# Designing an antibody Fv against Rhodovibrio FliT

A lone cysteine sits among the helices that form this site on the flagellar protein FliT from Rhodovibrio, with leucines and charged residues nearby. Every structure and binding outcome described here is computed, not measured.

Target: MTASSTDSAIDTRLDDLLAEARGIENALAAGHEQDATELETGIQNICTDIAALPRESARTYLPRLQDLTDALDRISGTMRGRLDGLSAELKQHGARKTAVRAYGKAGSTSSTPTGRR

Starting Fv: VH: EVQLVESGGDLVKPGGSLKLSCAASGFLVSRRSMSWVRQTPDKRLEWVATIDPESGDTYYPDTVKGRFTISRDNAKNTLYLQMSSLKSEDTAMYYCTRNIGIQIGPVYTIQYWGQGTSVTVSS VL: NIMMTQSPSSLAVSAGEKVTMNCKSSQSLLNEELDINELAWYQQKPGQSPKLLIYWAEFRYSGVPDRFTGSGSGTDFTLTISSVQTEDLAVYYCHQSLEPGSQTFGGGTKLEIK

Predicted starting complex, target first:
């Protein structure tokens, strides 16, 4: 059962990703550190698989995919806010060099500078 | 929680310039398509600018093209609308908006609206 | 430059009544790549910013009550409120966003409660 089995697997994968995202959001709200790398990879993979489906089948998953996108946005925004807060605290104590290395400033410097494209 | 807070609206004379700001929180402005939409005194809604997340491409209707520029500052997580050569027809409440996102294609349905900032162009 | 026409421009009903309002576009709003109609409905209560009710013609946004239903395709779209509540007093706008460079709103339908 290729089409029917594929749809069933995608339903389960979407529900699992939504539950994972909710768990990360709850942990962030409780002040715990989180890593969203596996969630982002899972979303990328399921988007690829949904894009390969016939359009009428793919269409049925779009609302949940939109919910996942919203959750990832909230997670990213929360993590960014925590990094900005830590940067402000470290500037007060004059330890910017260490914080920049610890919080992935290397990742920022490896990408295109922010601003207009 | 997603928040969009506009500022910079003012009373200006025709021909003047004004820069609107939209401070965003709860998401990264670099990751989602965002727009400015205005509501004129007769309560009509008009789209005035959009910026795409990946390409950074910008779009404008003919009514403002060449006079308005949408931009963003990813470090400040802030969206801008630079307005110049202002006309009385530009009088409106200006809303910062964020569009719905899905990973498999661009869509431009508005999901979140700010509270608006008021611009009056009058002699 | 897709024209959007909303009707009626205003209406008044008693609480509990069914309300239907319409939005017509001058061109099809079907995004063939995603198989969705790029038509949204927004609600603007007095003194407030607009809020998303319905996206892609038929999908109810999170937190929107079940009494709100979107339907239609192509060029003809309908927003239905099955049993109007007093808090539904608002102006309702449709919005087409088929192309990023050519987005338009309908003129709005003002709903009043008798």
């Amino acid at each position: 059962m290729t089409a029917s089995s594929t749809d069933s697997a995608i339903d389960t994968r979407l529900d699992d990703l939504l539950a994972e995202a909710r768990g990360i959001e709850n942990a962030l709200a409780a002040g715990h550190e989180q890593d969203a790398t596996e969630l982002e990879t899972g979303i990328q993979n399921i988007c690829t698989d949904i894009a390969a489906l016939p359009r009428e089948s793919a269409r049925t998953y779009l609302p949940r995919l939109q919910d996942l996108t919203d959750a990832l946005d909230r997670i990213s925004g929360t993590m960014r806010g925590r990094l900005d807060g830590l940067s402000a605290e470290l500037k007060q104590h004059g330890a910017r060099k260490t914080a920049v290395r610890a919080y992935g400033k290397a990742g920022s410097t490896s990408s295109t500078p922010t601003g207009r494209r | 929680e997603v928040q969009l807070v506009e500022s910079g609206g003012d009373l200006v004379k025709p021909g003047g310039s004004l820069k609107l700001s939209c401070a965003a929180s709860g998401f990264l402005v670099s990751r989602r398509s965002m727009s400015w939409v205005r509501q004129t005194p007769d309560k009509r809604l008009e789209w005035v600018a959009t910026i795409d997340p990946e390409s950074g491409d910008t779009y404008y209707p003919d009514t403002v093209k060449g006079r308005f520029t949408i931009s963003r500052d990813n470090a400040k997580n802030t969206l801008y609308l630079q307005m110049s050569s202002l006309k009385s027809e530009d009088t409106a409440m200006y809303y910062c908006t964020r569009n719905i996102g899905i990973q498999i294609g661009p869509v431009y349905t508005i999901q979140y609206w700010g509270q608006g900032t008021s611009v009056t162009v009058s002699s | 430059n897709i024209m959007m026409t909303q009707s009626p421009s205003s209406l008044a009903v008693s609480a509990g009544e069914k309300v239907t309002m319409n939005c017509k576009s001058s061109q099809s709003l079907l995004n063939e790549e995603l198989d969705i109609n790029e038509l949204a409905w927004y609600q603007q209560k007095p003194g407030q910013s607009p809020k998303l009710l319905i996206y892609w013609a038929e999908f109810r946004y999170s937190g929107v009550p079940d009494r709100f239903t979107g339907s239609g395709s192509g060029t003809d779209f309908t927003l239905t409120i099955s049993s109007v509540q007093t808090e539904d007093l608002a102006v309702y706008y449709c919005h087409q966003s088929l192309e990023p460079g050519s987005q338009t709103f309908g003129g709005g339908t003002k709903l009043e409660i008798k």

HC and LC mark the binder's heavy and light chains, each numbered sequentially rather than by an antibody scheme. Each step mutates the incumbent, the best design so far, and is compared with it.

## Step 1: HC G56->E and LC Y55->I

Which direction does binding move with these mutations?

Prediction: Downward.

HC G56, in CDR-H2, has no lasting target contact, and framework residue LC Y55 only grazes target P63 and Q66. The variant has no reliable pose, and either the added charge or the lost ring could be responsible.

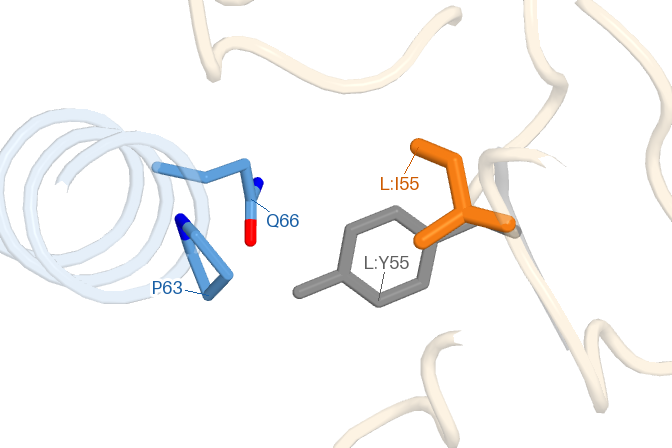
LC Y55->I near target P63 and Q66, with the old side chain gray, the new one orange and the target blue. Here and below, any dashes link polar atoms that lie close in one sampled model; the discussion ignores those that don't recur across predictions.

## Step 2: LC E58->G

Does this CDR-L2 mutation strengthen binding?

Prediction: No, binding gets much weaker.

LC E58 forms a salt bridge with target R59. Glycine removes the charge and may loosen the loop, which could explain why no convincing pose emerges.

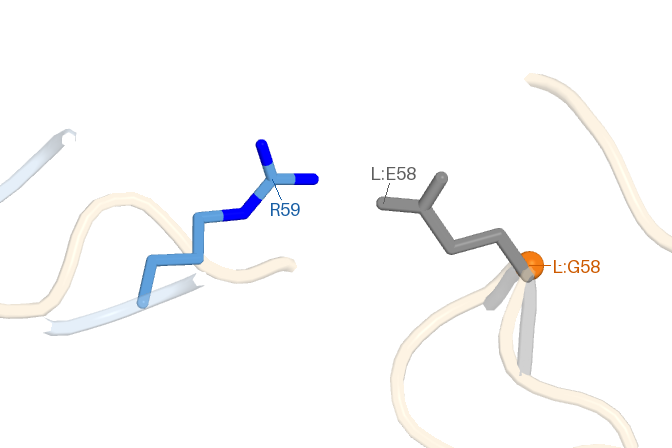
LC E58->G beside target R59.

## Step 3: HC Q103->R

Suppose this mutation enters CDR-H3. What happens to binding?

Prediction: It likely improves greatly.

Glutamine rests against target C47, while arginine also reaches I43 and T69, suggesting that its longer side chain covers more of the helical surface. Elsewhere, HC I104 gains packing with target A51 and HC R32 a salt bridge to D70, while HC R98 loses its bridge to D73. This variant becomes the incumbent.

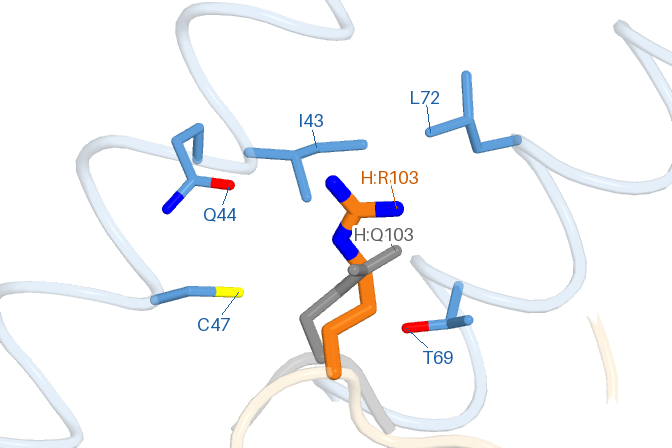
HC Q103->R among target I43, Q44, C47, T69 and L72.

## Step 4: HC R103->Y and LC I36->P

Does this pair compromise binding?

Prediction: Yes, severely.

HC R103 lies against target I43, C47 and T69, and LC I36, in CDR-L1, brushes R59 and L62. The variant's placement is uncertain. A rigid ring may fit poorly or proline may distort its loop; the effects cannot be separated.

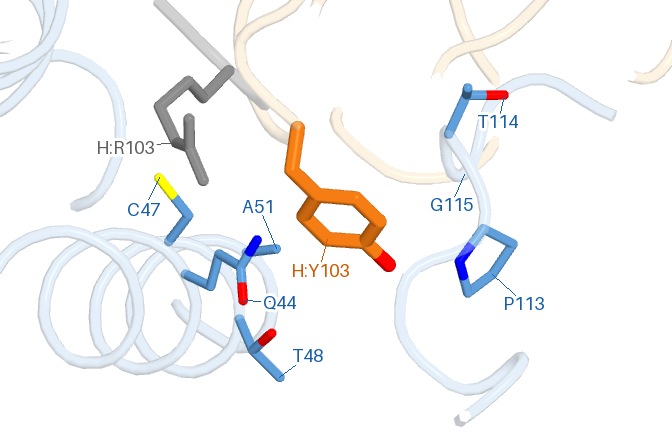
HC R103->Y near target Q44, C47, T48 and A51.

## Step 5: HC R103->H and LC D35->Q

Are these mutations a gain, a loss or a wash?

Prediction: A large loss.

Histidine lacks the reach that takes arginine to target I43 and T69. LC D35, in CDR-L1, lies against target R55 and R59, with a backbone hydrogen bond to R59. No dependable pose remains, and neither mutation alone can be blamed.

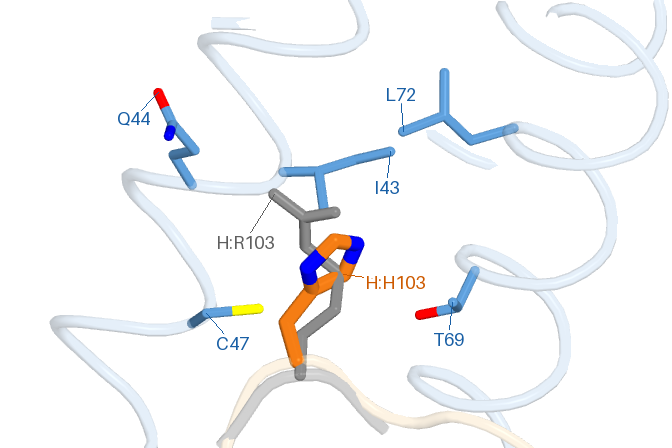
HC R103->H among target I43, Q44, C47, T69 and L72.

## Step 6: HC G101->N

What is this CDR-H3 mutation likely to do to binding?

Prediction: Likely diminish it sharply.

Glycine skims target L65, Q66 and T69. Asparagine presses on T69 and makes a backbone hydrogen bond with it, but the pose shifts and LC D35 loses its packing against target R59. There may be too little room for a side chain.

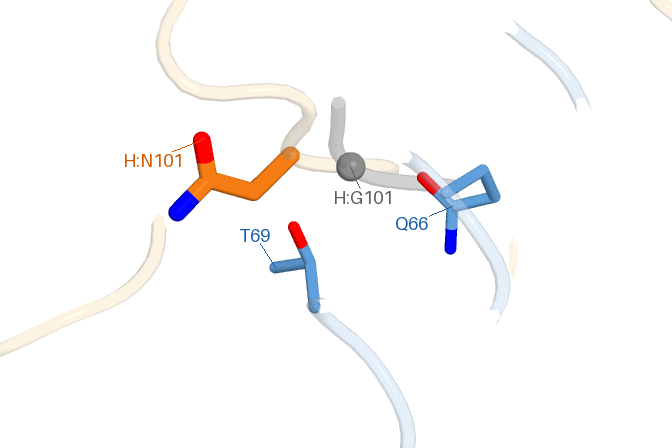
HC G101->N beside target Q66 and T69.

## Step 7: HC G26->Q

Which way does binding move with this CDR-H1 mutation?

Prediction: Nowhere; it stays about flat.

Glycine makes glancing contact with target D73, R74 and G77, and glutamine does much the same with D73, R74 and T78. The position seems peripheral, and the incumbent stays.

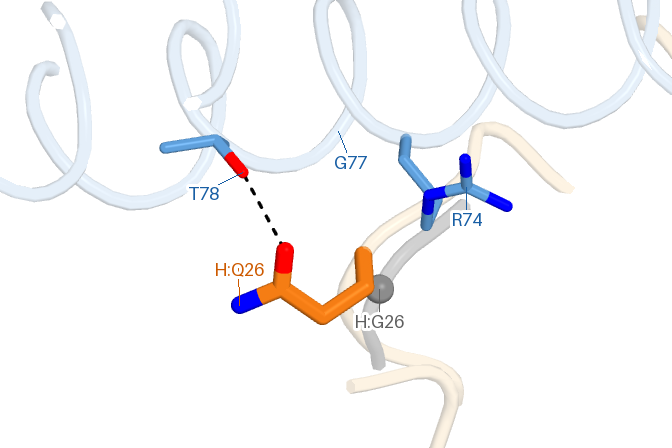
HC G26->Q near target R74, G77 and T78.

## Step 8: LC Y55->F

Does this framework mutation strengthen binding?

Prediction: No, it weakens binding greatly.

Only a hydroxyl disappears, yet the variant has no trustworthy pose. Tyrosine's light touch on target P63 and Q66 does not explain this; its hydroxyl may help organize the binder's surface.

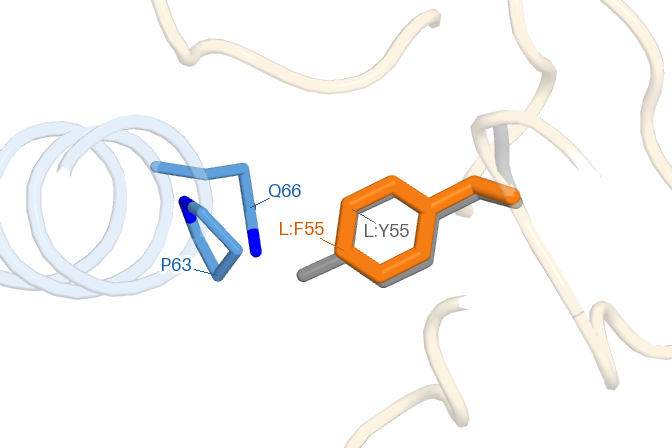
LC Y55->F near target P63 and Q66.

## Step 9: HC G101->T

Suppose threonine takes this CDR-H3 position. What happens to binding?

Prediction: It probably weakens a great deal.

Threonine leans on target T69, which glycine only skims, and HC R98 regains its salt bridge to D73. These contacts do not explain the drop. Taken with step 6, it suggests the loop needs glycine's small size or backbone freedom.

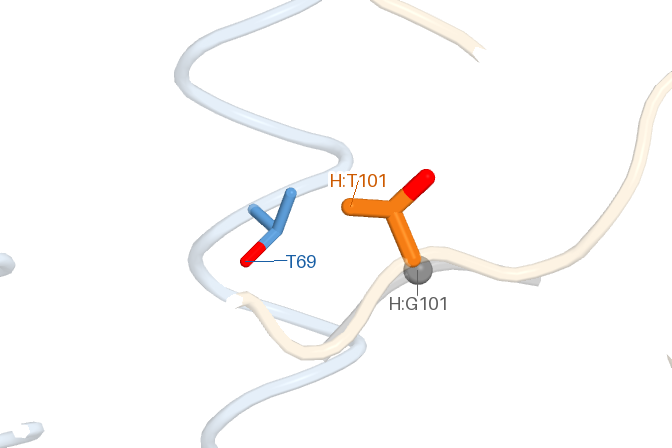
HC G101->T beside target T69.

## Step 10: HC Q111->K

Does this CDR-H3 mutation compromise binding?

Prediction: Yes, badly.

Glutamine hydrogen-bonds to target Q66 and D70. Lysine might seem suited to D70, but it cannot accept hydrogen bonds, and HC R32 and R98 already pair with that aspartate. Lost bonding or crowded charge may be why the pose becomes uncertain.

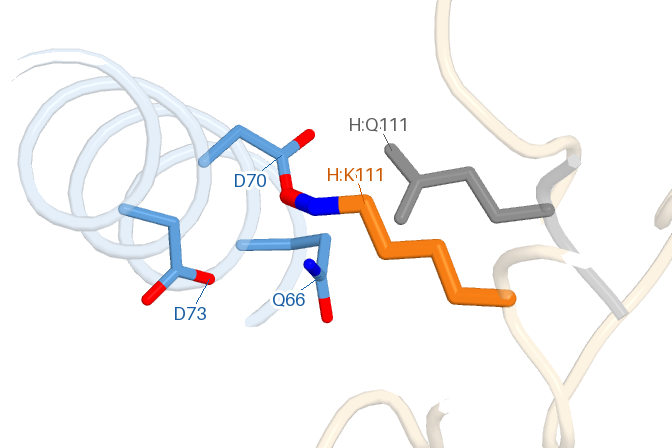
HC Q111->K near target Q66, D70 and D73.

## Step 11: LC Y55->H and LC Y61->L

Is this pair a gain, a loss or a wash?

Prediction: A heavy loss.

LC Y55 sits lightly against target P63 and Q66, while LC Y61, in CDR-L2, has no persistent contact. No reliable pose results. Either mutation could contribute, though step 8 suggests sensitivity at LC Y55.

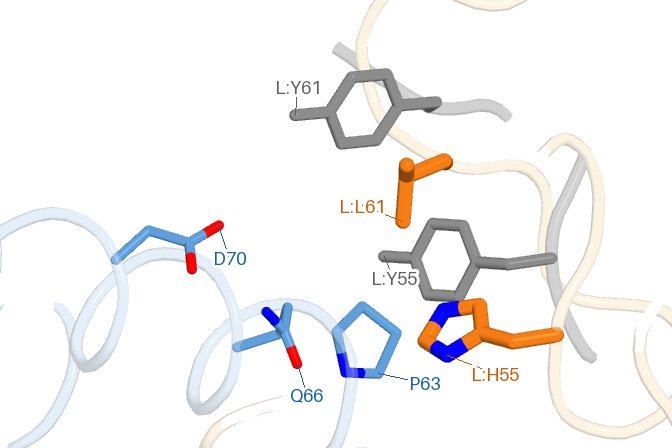
LC Y55->H and LC Y61->L near target P63, Q66 and D70.

## Step 12: HC I104->F

What is this CDR-H3 mutation likely to do to binding?

Prediction: Likely reduce it greatly.

Isoleucine nestles among target C47, A51, L62 and L65. Phenylalanine is also hydrophobic, but the variant finds no settled pose, perhaps because the ring is too broad for this patch.

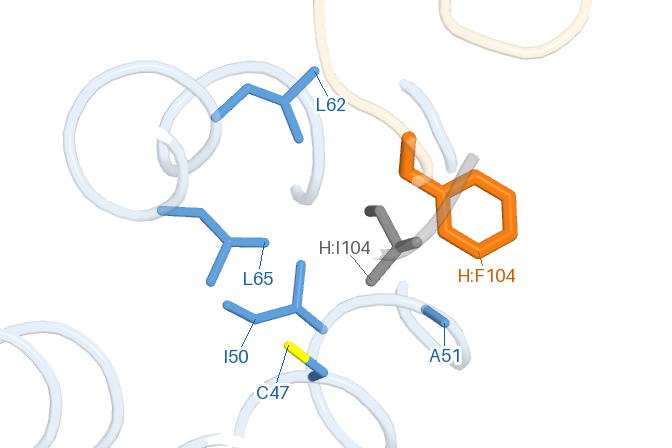
HC I104->F among target C47, I50, A51, L62 and L65.

## Step 13: LC D35->Y

Which direction does binding move with this CDR-L1 mutation?

Prediction: Upward.

Tyrosine keeps aspartate's packing with target R55 and R59 and the backbone hydrogen bond to R59, and also reaches E56. LC E32 gains a salt bridge to target R55. A broad ring plausibly suits these long side chains better than a short acid does. This variant becomes the incumbent.

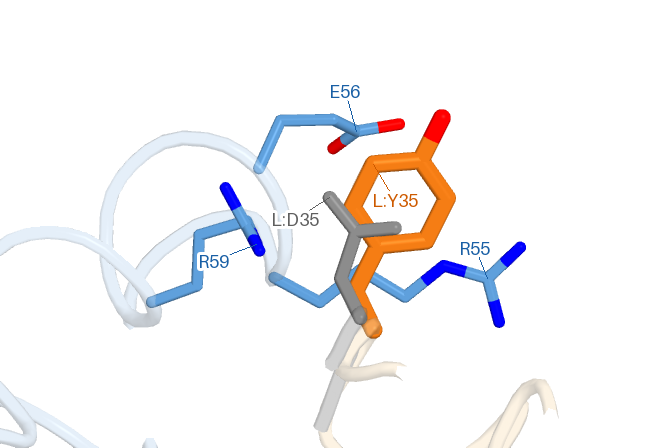
LC D35->Y beside target R55, E56 and R59.

## Step 14: HC I100->L and LC E33->R

Does this pair strengthen binding?

Prediction: Yes, it does.

In CDR-H3, leucine rests on target Q66 as isoleucine does. In CDR-L1, arginine only brushes target R55, like the glutamate it replaces. Target Q66 gains hydrogen bonds with HC R32 and the HC G101 backbone, while HC N74 loses a backbone hydrogen bond with R80. A subtle reseating may explain the gain, but neither mutation can be credited alone. Both are kept.

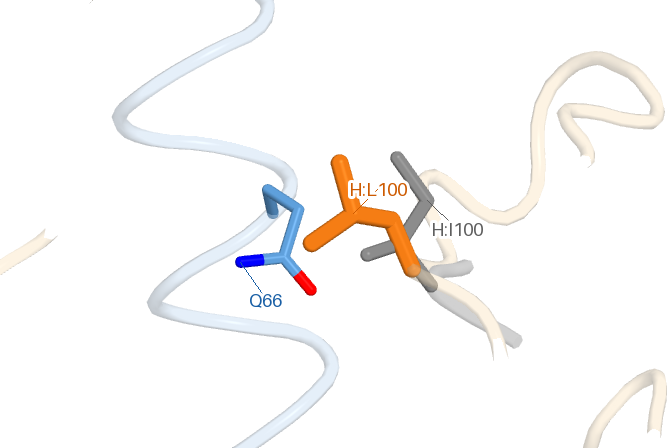
HC I100->L beside target Q66.

## The resulting design

The best design carries HC I100->L, HC Q103->R, LC E33->R and LC D35->Y. Its modelled interface is confident, and its predicted binding is far better than the starting Fv's.

Final Fv: VH: EVQLVESGGDLVKPGGSLKLSCAASGFLVSRRSMSWVRQTPDKRLEWVATIDPESGDTYYPDTVKGRFTISRDNAKNTLYLQMSSLKSEDTAMYYCTRNLGIRIGPVYTIQYWGQGTSVTVSS VL: NIMMTQSPSSLAVSAGEKVTMNCKSSQSLLNERLYINELAWYQQKPGQSPKLLIYWAEFRYSGVPDRFTGSGSGTDFTLTISSVQTEDLAVYYCHQSLEPGSQTFGGGTKLEIK

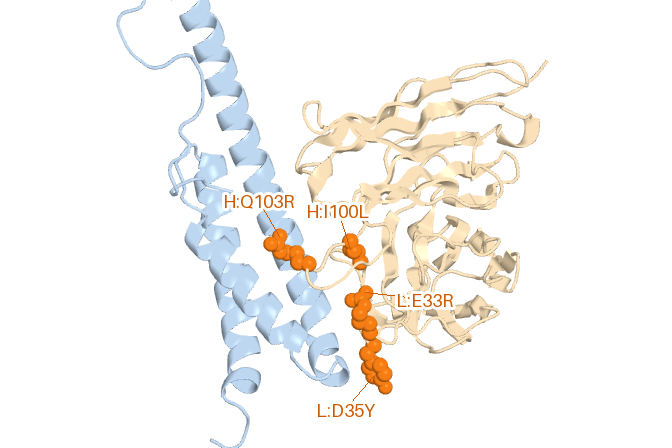
The final complex, with the target pale blue, the binder pale orange and side chains differing from the start as orange spheres.

## What this target wants

Around target C47, the predictions favor a long arginine at HC 103, reaching I43 and T69, and isoleucine at HC 104, against A51, L62 and L65. Target Q66 takes aliphatic packing from HC L100 and I102, with glycine preferred at HC 101.

The modelled interface pairs target D70 and D73 with arginines among HC 31, 32 and 98, and D70 with the neutral amide of HC Q111. Target R59 favors an acid at LC 58 and tyrosine at LC 35, while LC W56 and F59 cover target L62 and P63.

The predictions argue against enlarging HC G101, placing phenylalanine at HC 104 or lysine at HC 111, and removing either the side chain of LC E58 or the hydroxyl of LC Y55.